A binder for this site on bacterial transaldolase has to satisfy two kinds of chemistry at once. Exposed strand edges offer backbone hydrogen bonds that need precise alignment, while the hydrophobic surface beside them is bordered by lysines and arginines. The binder, a 65-residue minibinder, meets the site with two strands and a helix. All structures and binding outcomes here come from computation, and none has been measured.

Target sequence: MSGLEDRLADGQGISDIASVASFFVSRVDTVADKQLREKGKEKLTGKAAIANACLAYRHFLEESETDRWQTLLRRGAQVQRPLWASTSTKDPALNDILYVDELIAKDTVNTIPPSTLEAFKDHGRPSEKLLVNLKQADATLKAIADAGIDLNRITTDLIEDGVKKFAVSYSELLQAIDAKIKLIAK

Starting binder: GNKKKKKTYTFSHLYLDAKKKELEYIKVEVEIEVDDDDDDDEASYMKAYFIAVAAVEAELARRQQ

In silico complex, binder last:
């Protein structure tokens, strides 16, 4: 059962789940690549985060086609898009725009750091590459699991660390803080 | 009470506009108030991040109408 359905059932609305739809990217590879190098599997480095994002996108697509999801849309619920967080590369061996180029897809949002955005504008190639990467995601994940990497544990630990620091609903966050929000659209 | 200070965070949100078939972005600037003696910079960043996510999602929903 997806956590999205549980939160909608308690009446908080889709906006309260925006924070749980966020998926860490570079942080996943930071943890996974360290373990892969320790096990002599360097050829698999730089792949776990993208494969994980592909699975998240596949799940989103499958959920977006359910009768339950479509009913919520017709009743005015705001549908949460997959949102990629921490998308600069930290490993200098990786392409500087890896986590931008490889994650482009319909209905996704990339929270992109300023220097990575400028690099993408300079030498990025806009293409729906996430759908191409999805075709290889299962094979990549199997290879990582065969190498002894528990990717589900890595992603769960990253989520739990973030939640412990910021365990508030969207409504509580907007009401509990004196925040100014300035939208600057292109 | 304790003294408060303001911290400002800027986020860019890149997305594919399905109707235009073009990449666009929304820049969100978030200002939050924290206690002056608060030394947890990651906590403040993640708080601002979740505010920015909520704002961009609301804006994208508005543009679809």

## Mutant 1

The binder receives L14->T + L23->I + K27->R + E57->I. On its strands, L14 makes a backbone hydrogen bond to target N110 and touches I112 and F120, L23 rests against target I104, F120 and P126, and K27 pairs with the backbone of target I184. On its helix, E57 forms a salt bridge with target R81.

Carrying these mutations, the binder is predicted to bind less well than the starting design, which is kept. No reliable pose emerges. Shrinking a hydrophobic anchor and removing a salt bridge are both plausible costs, but they cannot be separated.

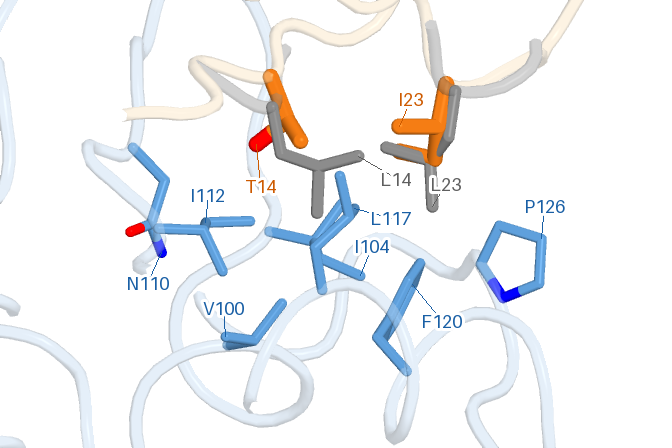
L14->T and L23->I near target N110, I112, I104 and F120, with old side chains in gray, new ones in orange and target residues in blue. Only one of the repeated predictions is pictured each time, with dashes for its possible hydrogen bonds; a bond that most other predictions lack is treated as absent in the text.

## Mutant 2

L60->F changes a residue late in the binder helix that leans against target R81.

If this mutation were made, binding would probably improve, and it is carried forward. F60 keeps R81 and also reaches target V109, although binder E57 loses its salt bridge. The broader ring likely covers more of the arginine and the nonpolar surface beside it.

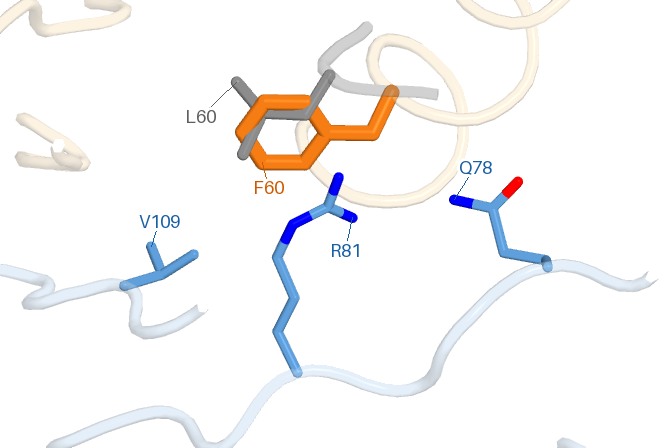
L60->F with target Q78, R81 and V109.

## Mutant 3

S12->W + L23->W + I26->M + V28->M alters both binder strands. S12 pairs with the backbone of target I112, and L23 sits against target I104, F120 and P126. I26 touches target L183, while V28 only grazes target I181, K182 and L183.

Benchmarked against the best design so far, this variant ranks far lower for predicted binding and is dropped. The model cannot place it with confidence. Two tryptophans may crowd the interface, and methionine favors a strand less than isoleucine or valine does, but no single cause is isolated.

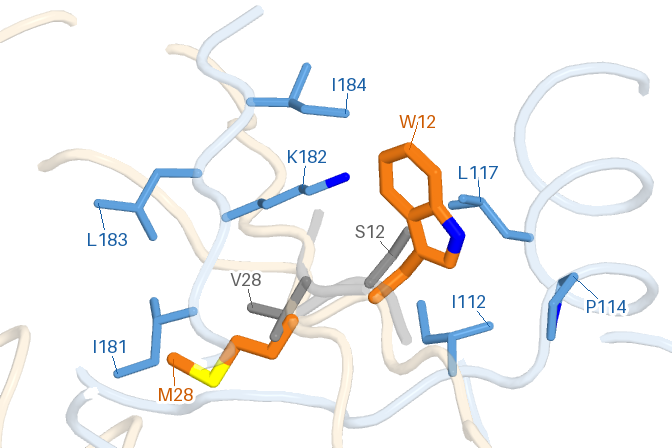
S12->W and V28->M near target I112, P114, L117 and I181 to I184.

## Mutant 4

S12->V replaces the serine in the binder's first strand, whose one contact is the backbone bond to target I112.

The predicted effect on binding is favorable, and V12 is kept. The backbone bond survives, and the side chain now nestles against target I112, P114 and L117. Valine suits a strand and probably fills a small hydrophobic patch that serine leaves uncovered.

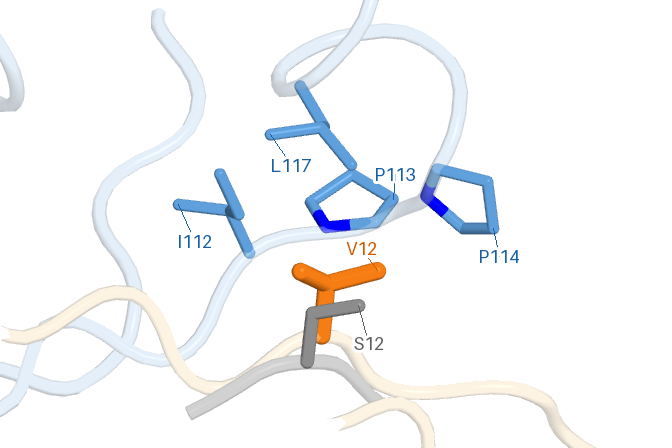
S12->V with target I112, P113, P114 and L117.

## Mutant 5

Y49->H changes a binder helix residue that hydrogen-bonds to target S22 and lies against L83, A85 and T111.

With this mutation, predicted affinity stays about where it was, so Y49 remains. Histidine keeps only A85 and T111, which suggests that the tyrosine's other contacts contribute little.

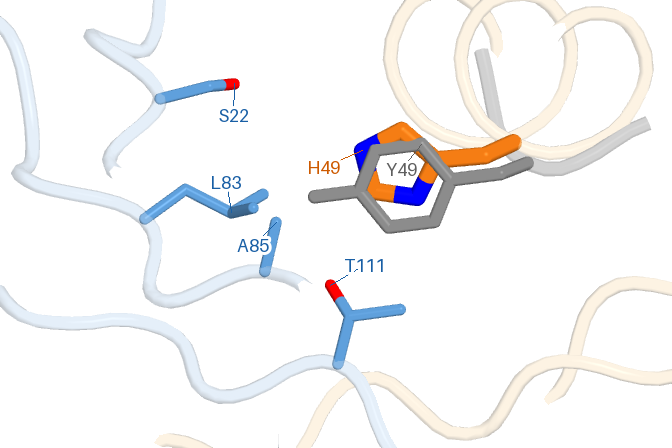
Y49->H with target S22, L83, A85 and T111.

## Mutant 6

F50->Y adds a hydroxyl to a binder helix ring that touches target F166.

The modeled complex suggests essentially no change in binding, and the mutation is not adopted. Y50 still meets F166, and its hydroxyl finds no evident partner.

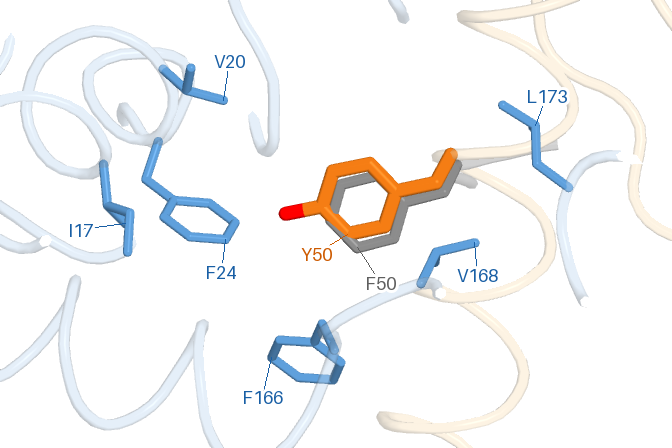
F50->Y among target I17, V20, F24, F166, V168 and L173.

## Mutant 7

F50->L puts an aliphatic side chain in place of the same ring beside target F166.

Carrying leucine, the binder is predicted to bind about as well as the best design so far, which keeps F50. The F166 contact persists, so it seems to need hydrophobic bulk without requiring an aromatic ring.

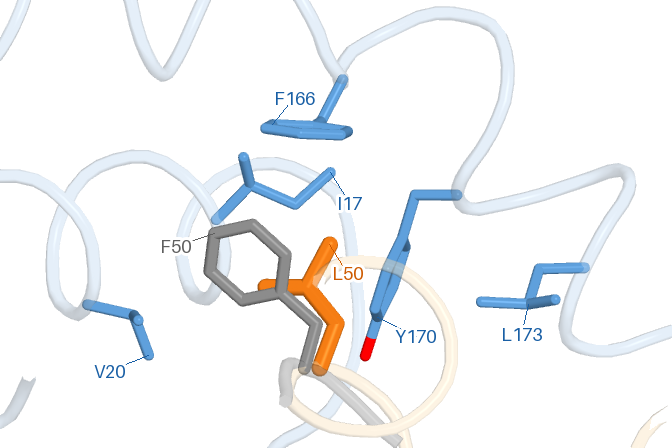
F50->L among target I17, V20, F166, Y170 and L173.

## Mutant 8

A61->S sits near the end of the binder helix, where alanine brushes target Q78.

If it were made, binding would probably be much the same, so A61 stays. Serine hydrogen-bonds to the backbone of target D16 and A18, and binder Q64 picks up Q78. Such peripheral bonds may do little more than replace bonds to water.

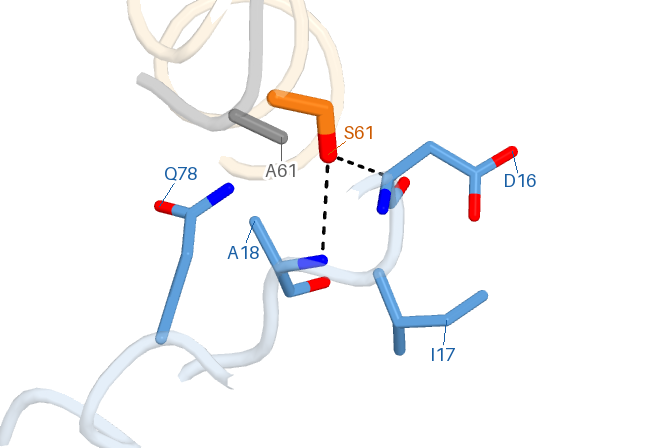
A61->S with target D16, I17, A18 and Q78.

## Mutant 9

L23->V shortens the residue in the binder's second strand that contacts target I104, F120 and P126.

Benchmarked against the best design so far, it ranks about equally for predicted binding and is set aside. Valine reaches all three partners, so a smaller branched side chain appears sufficient.

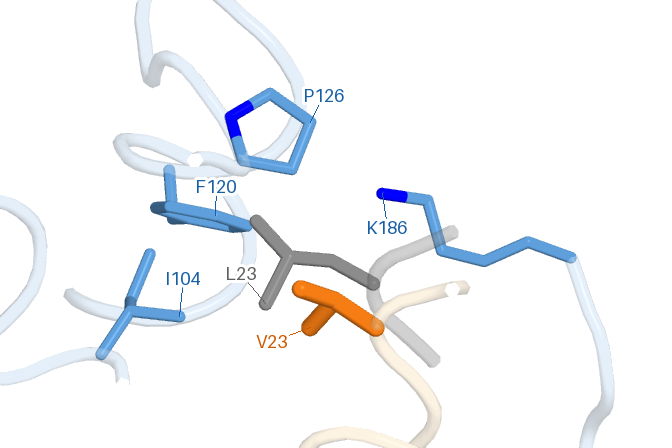
L23->V with target I104, F120, P126 and K186.

## Mutant 10

K27->Q removes a positive charge from the binder's second strand. In the best design so far, this lysine makes only glancing contact with target I184.

The prediction for binding is favorable, and Q27 is carried forward. It rests against I184 and restores the backbone hydrogen bond seen in the starting design. Elsewhere, binder E57 regains its salt bridge to target R81, while binder F60 loses target V109. The target strand here carries K180 and K182, with K186 just beyond, so shedding a like charge may ease pairing.

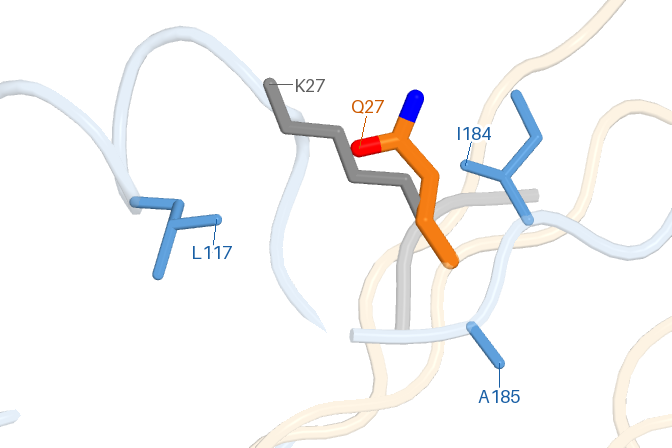
K27->Q with target L117, I184 and A185.

## Mutant 11

D41->E + Y49->H + F50->Y + V56->Y all lie in the binder helix. D41 and V56 have no steady partner on the target. Y49 bonds to target S22 and touches L83, A85 and T111, and F50 touches target F166.

With these mutations, predicted affinity rises, and all four are kept. H49 bonds to target S22 and contacts F24, Y50 shifts to target I14, and E41 remains free. Y56 hydrogen-bonds to target R81 and covers V109, while binder E57 gains bonds to the backbone of target S19 and V20. Since H49 and Y50 were each neutral on an earlier design, Y56 is a tempting explanation, but it is never tested alone.

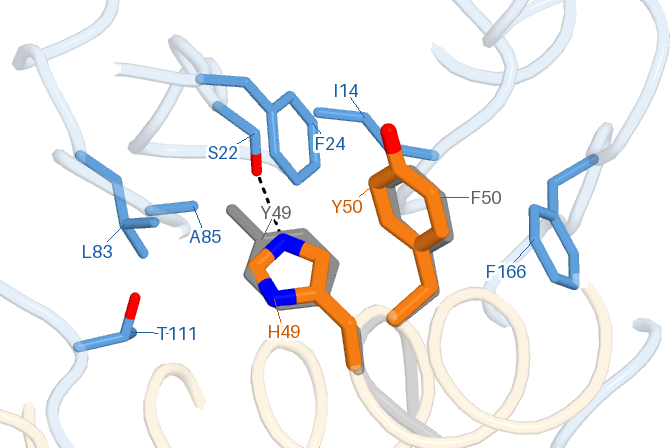
Y49->H and F50->Y with target I14, S22, F24 and F166.

## Mutant 12

K47->L replaces a binder helix lysine that just skims target F166.

The modeled complex suggests that binding hardly changes, so K47 stays. Leucine contacts target L173, but binder M46 loses target F166 and binder E24 loses its salt bridge to target K186. The gains and losses may cancel.

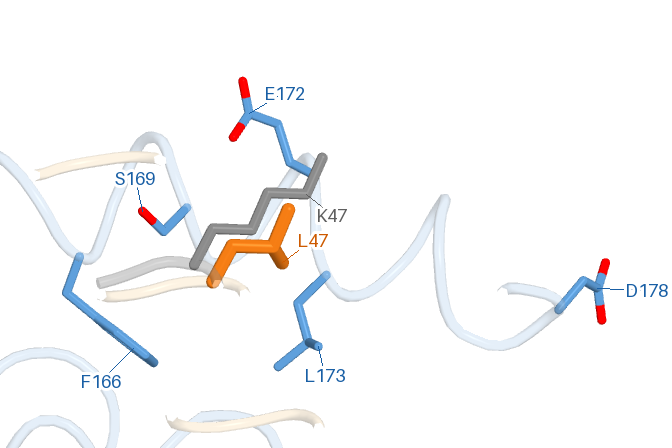
K47->L near target F166, S169, E172, L173 and D178.

## Mutant 13

D36->E lengthens an acidic residue in a binder loop that has no lasting contact with the target.

Carrying it, the binder is essentially unchanged in predicted binding, and D36 is retained. Glutamate also finds no partner, as might be expected of a conservative swap away from the interface.

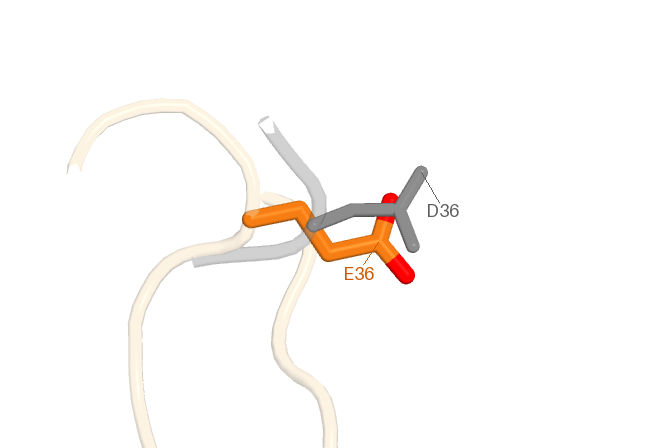
D36->E, with no target residue close enough to be drawn.

## Mutant 14

Q27->W enlarges the binder strand residue that touches target I184 and pairs with its backbone.

If it were made, binding would probably be about the same, so Q27 stays. Tryptophan keeps both interactions and spreads over target P114, L117 and K186. Binder L14 loses target I112, however, and the bridge from binder E24 to target K186 breaks, perhaps offsetting the added surface.

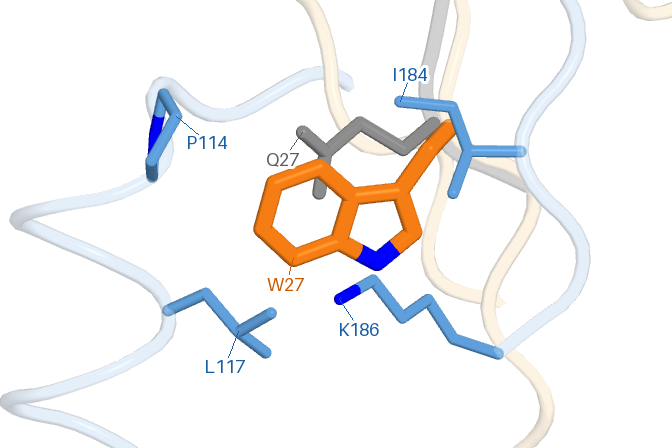
Q27->W with target P114, L117, I184 and K186.

## Mutant 15

E24->D + E29->I + Y45->F + M46->F spans the binder's second strand and helix. E24 forms a salt bridge with target K186, and E29 contacts target K182 and pairs with its backbone. Y45 grazes target R27 and S86, and M46 lies against target F24 and F166.

Benchmarked against the best design so far, the variant ranks about level for predicted binding and is not adopted. D24 has no steady partner, I29 and F45 make only faint contacts, and F46 keeps just target F24. A new salt bridge from binder E42 to target K165 may compensate in part, but the contacts do not fully explain the tolerance.

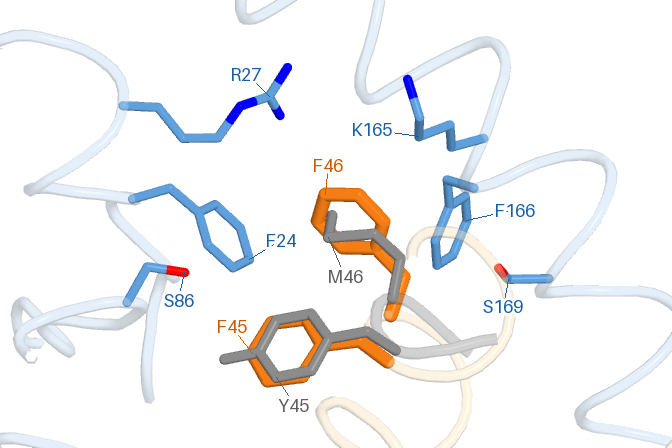
M46->F and Y45->F near target F24, R27, S86 and F166.

## Mutant 16

Y25->F removes the hydroxyl from a binder strand ring that sits against target L117 and K186.

No real effect on binding is predicted, and Y25 stays. Phenylalanine keeps both contacts, suggesting that the ring does the work.

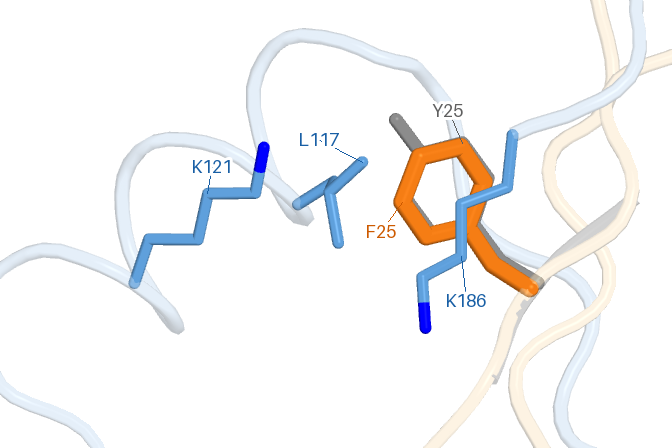
Y25->F with target L117, K121 and K186.

## Mutant 17

Q27->E puts a negative charge on the binder residue paired with target I184.

With glutamate, predicted affinity holds roughly steady, and Q27 is retained. The I184 contacts persist, though binder E24 loses its bridge to target K186. Glutamine, tryptophan and glutamate all fare alike, which fits the idea that the earlier gain came from removing lysine.

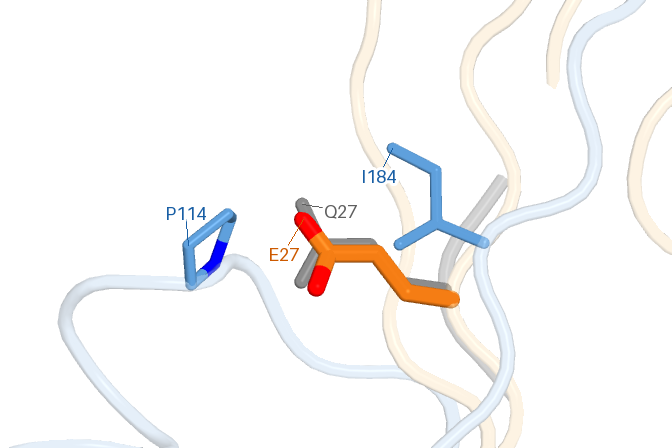
Q27->E with target P114 and I184.

## Mutant 18

E24->A + E33->D + K47->E + E59->V changes four charged binder residues. In the second strand, E24 bridges to target K186 and E33 brushes target D178. In the helix, K47 skims target F166 and E59 rests against target L183.

The modeled complex suggests much looser binding, and the mutant is dropped. A24 loses K186, D33 forms a salt bridge with target K180, and E47 and V59 touch F166 and L183 respectively. Binder Q27, E29 and H49 each lose a contact. The E24 bridge also vanishes in several neutral mutants, so its loss is unlikely to be the whole cause, and the contacts leave the size of the drop unexplained.

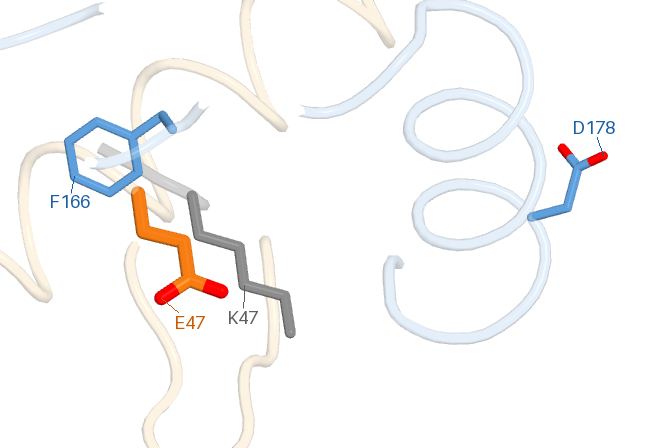
K47->E with target F166 and D178.

## The resulting design

The best design overall is mutant 11, which differs from the start by S12->V + K27->Q + D41->E + Y49->H + F50->Y + V56->Y + L60->F. It is predicted to bind far better than the starting design, with a confidently modeled interface.

Final binder: GNKKKKKTYTFVHLYLDAKKKELEYIQVEVEIEVDDDDDDEEASYMKAHYIAVAAYEAEFARRQQ

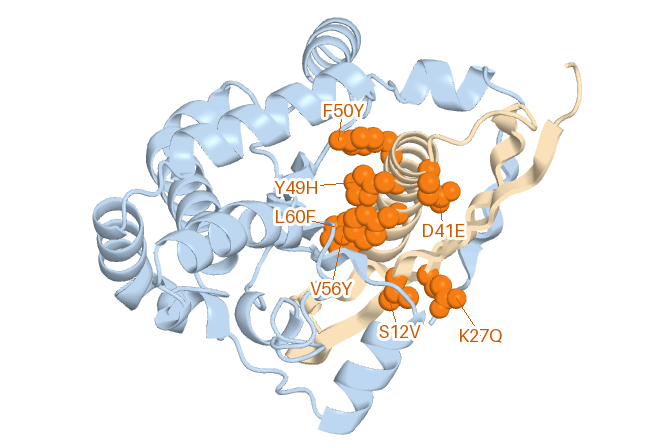
The whole final complex, with the target in pale blue, the binder in pale orange and the side chains that differ from the start as orange spheres.

## What this target wants

The predictions favor a binder that pairs with two target strands: binder positions 12 and 14 with target I112 and N110, and binder positions 27, 29 and 31 with target I184, K182 and K180. Valine is preferred to serine at binder position 12, beside target P114 and L117. Binder L14 and a leucine or valine at 23 cover the patch around target F120, and either tyrosine or phenylalanine serves at 25. Position 27 accepts glutamine, glutamate or tryptophan, but lysine is best avoided.

On the binder helix, the predictions favor phenylalanine at 60 against target R81, and the set of mutations that brings Y56 to target R81 and V109. Position 49 accepts tyrosine or histidine, and 50 accepts phenylalanine, tyrosine or leucine. Extra contacts at 47 and 61 bring no predicted gain.

The combinations to avoid are those that load the strands with bulky residues, shrink L14 while removing E57, or change the charged residues at 24, 33, 47 and 59 together. These cautions apply to the groups as tested, since none of their mutations is tried alone.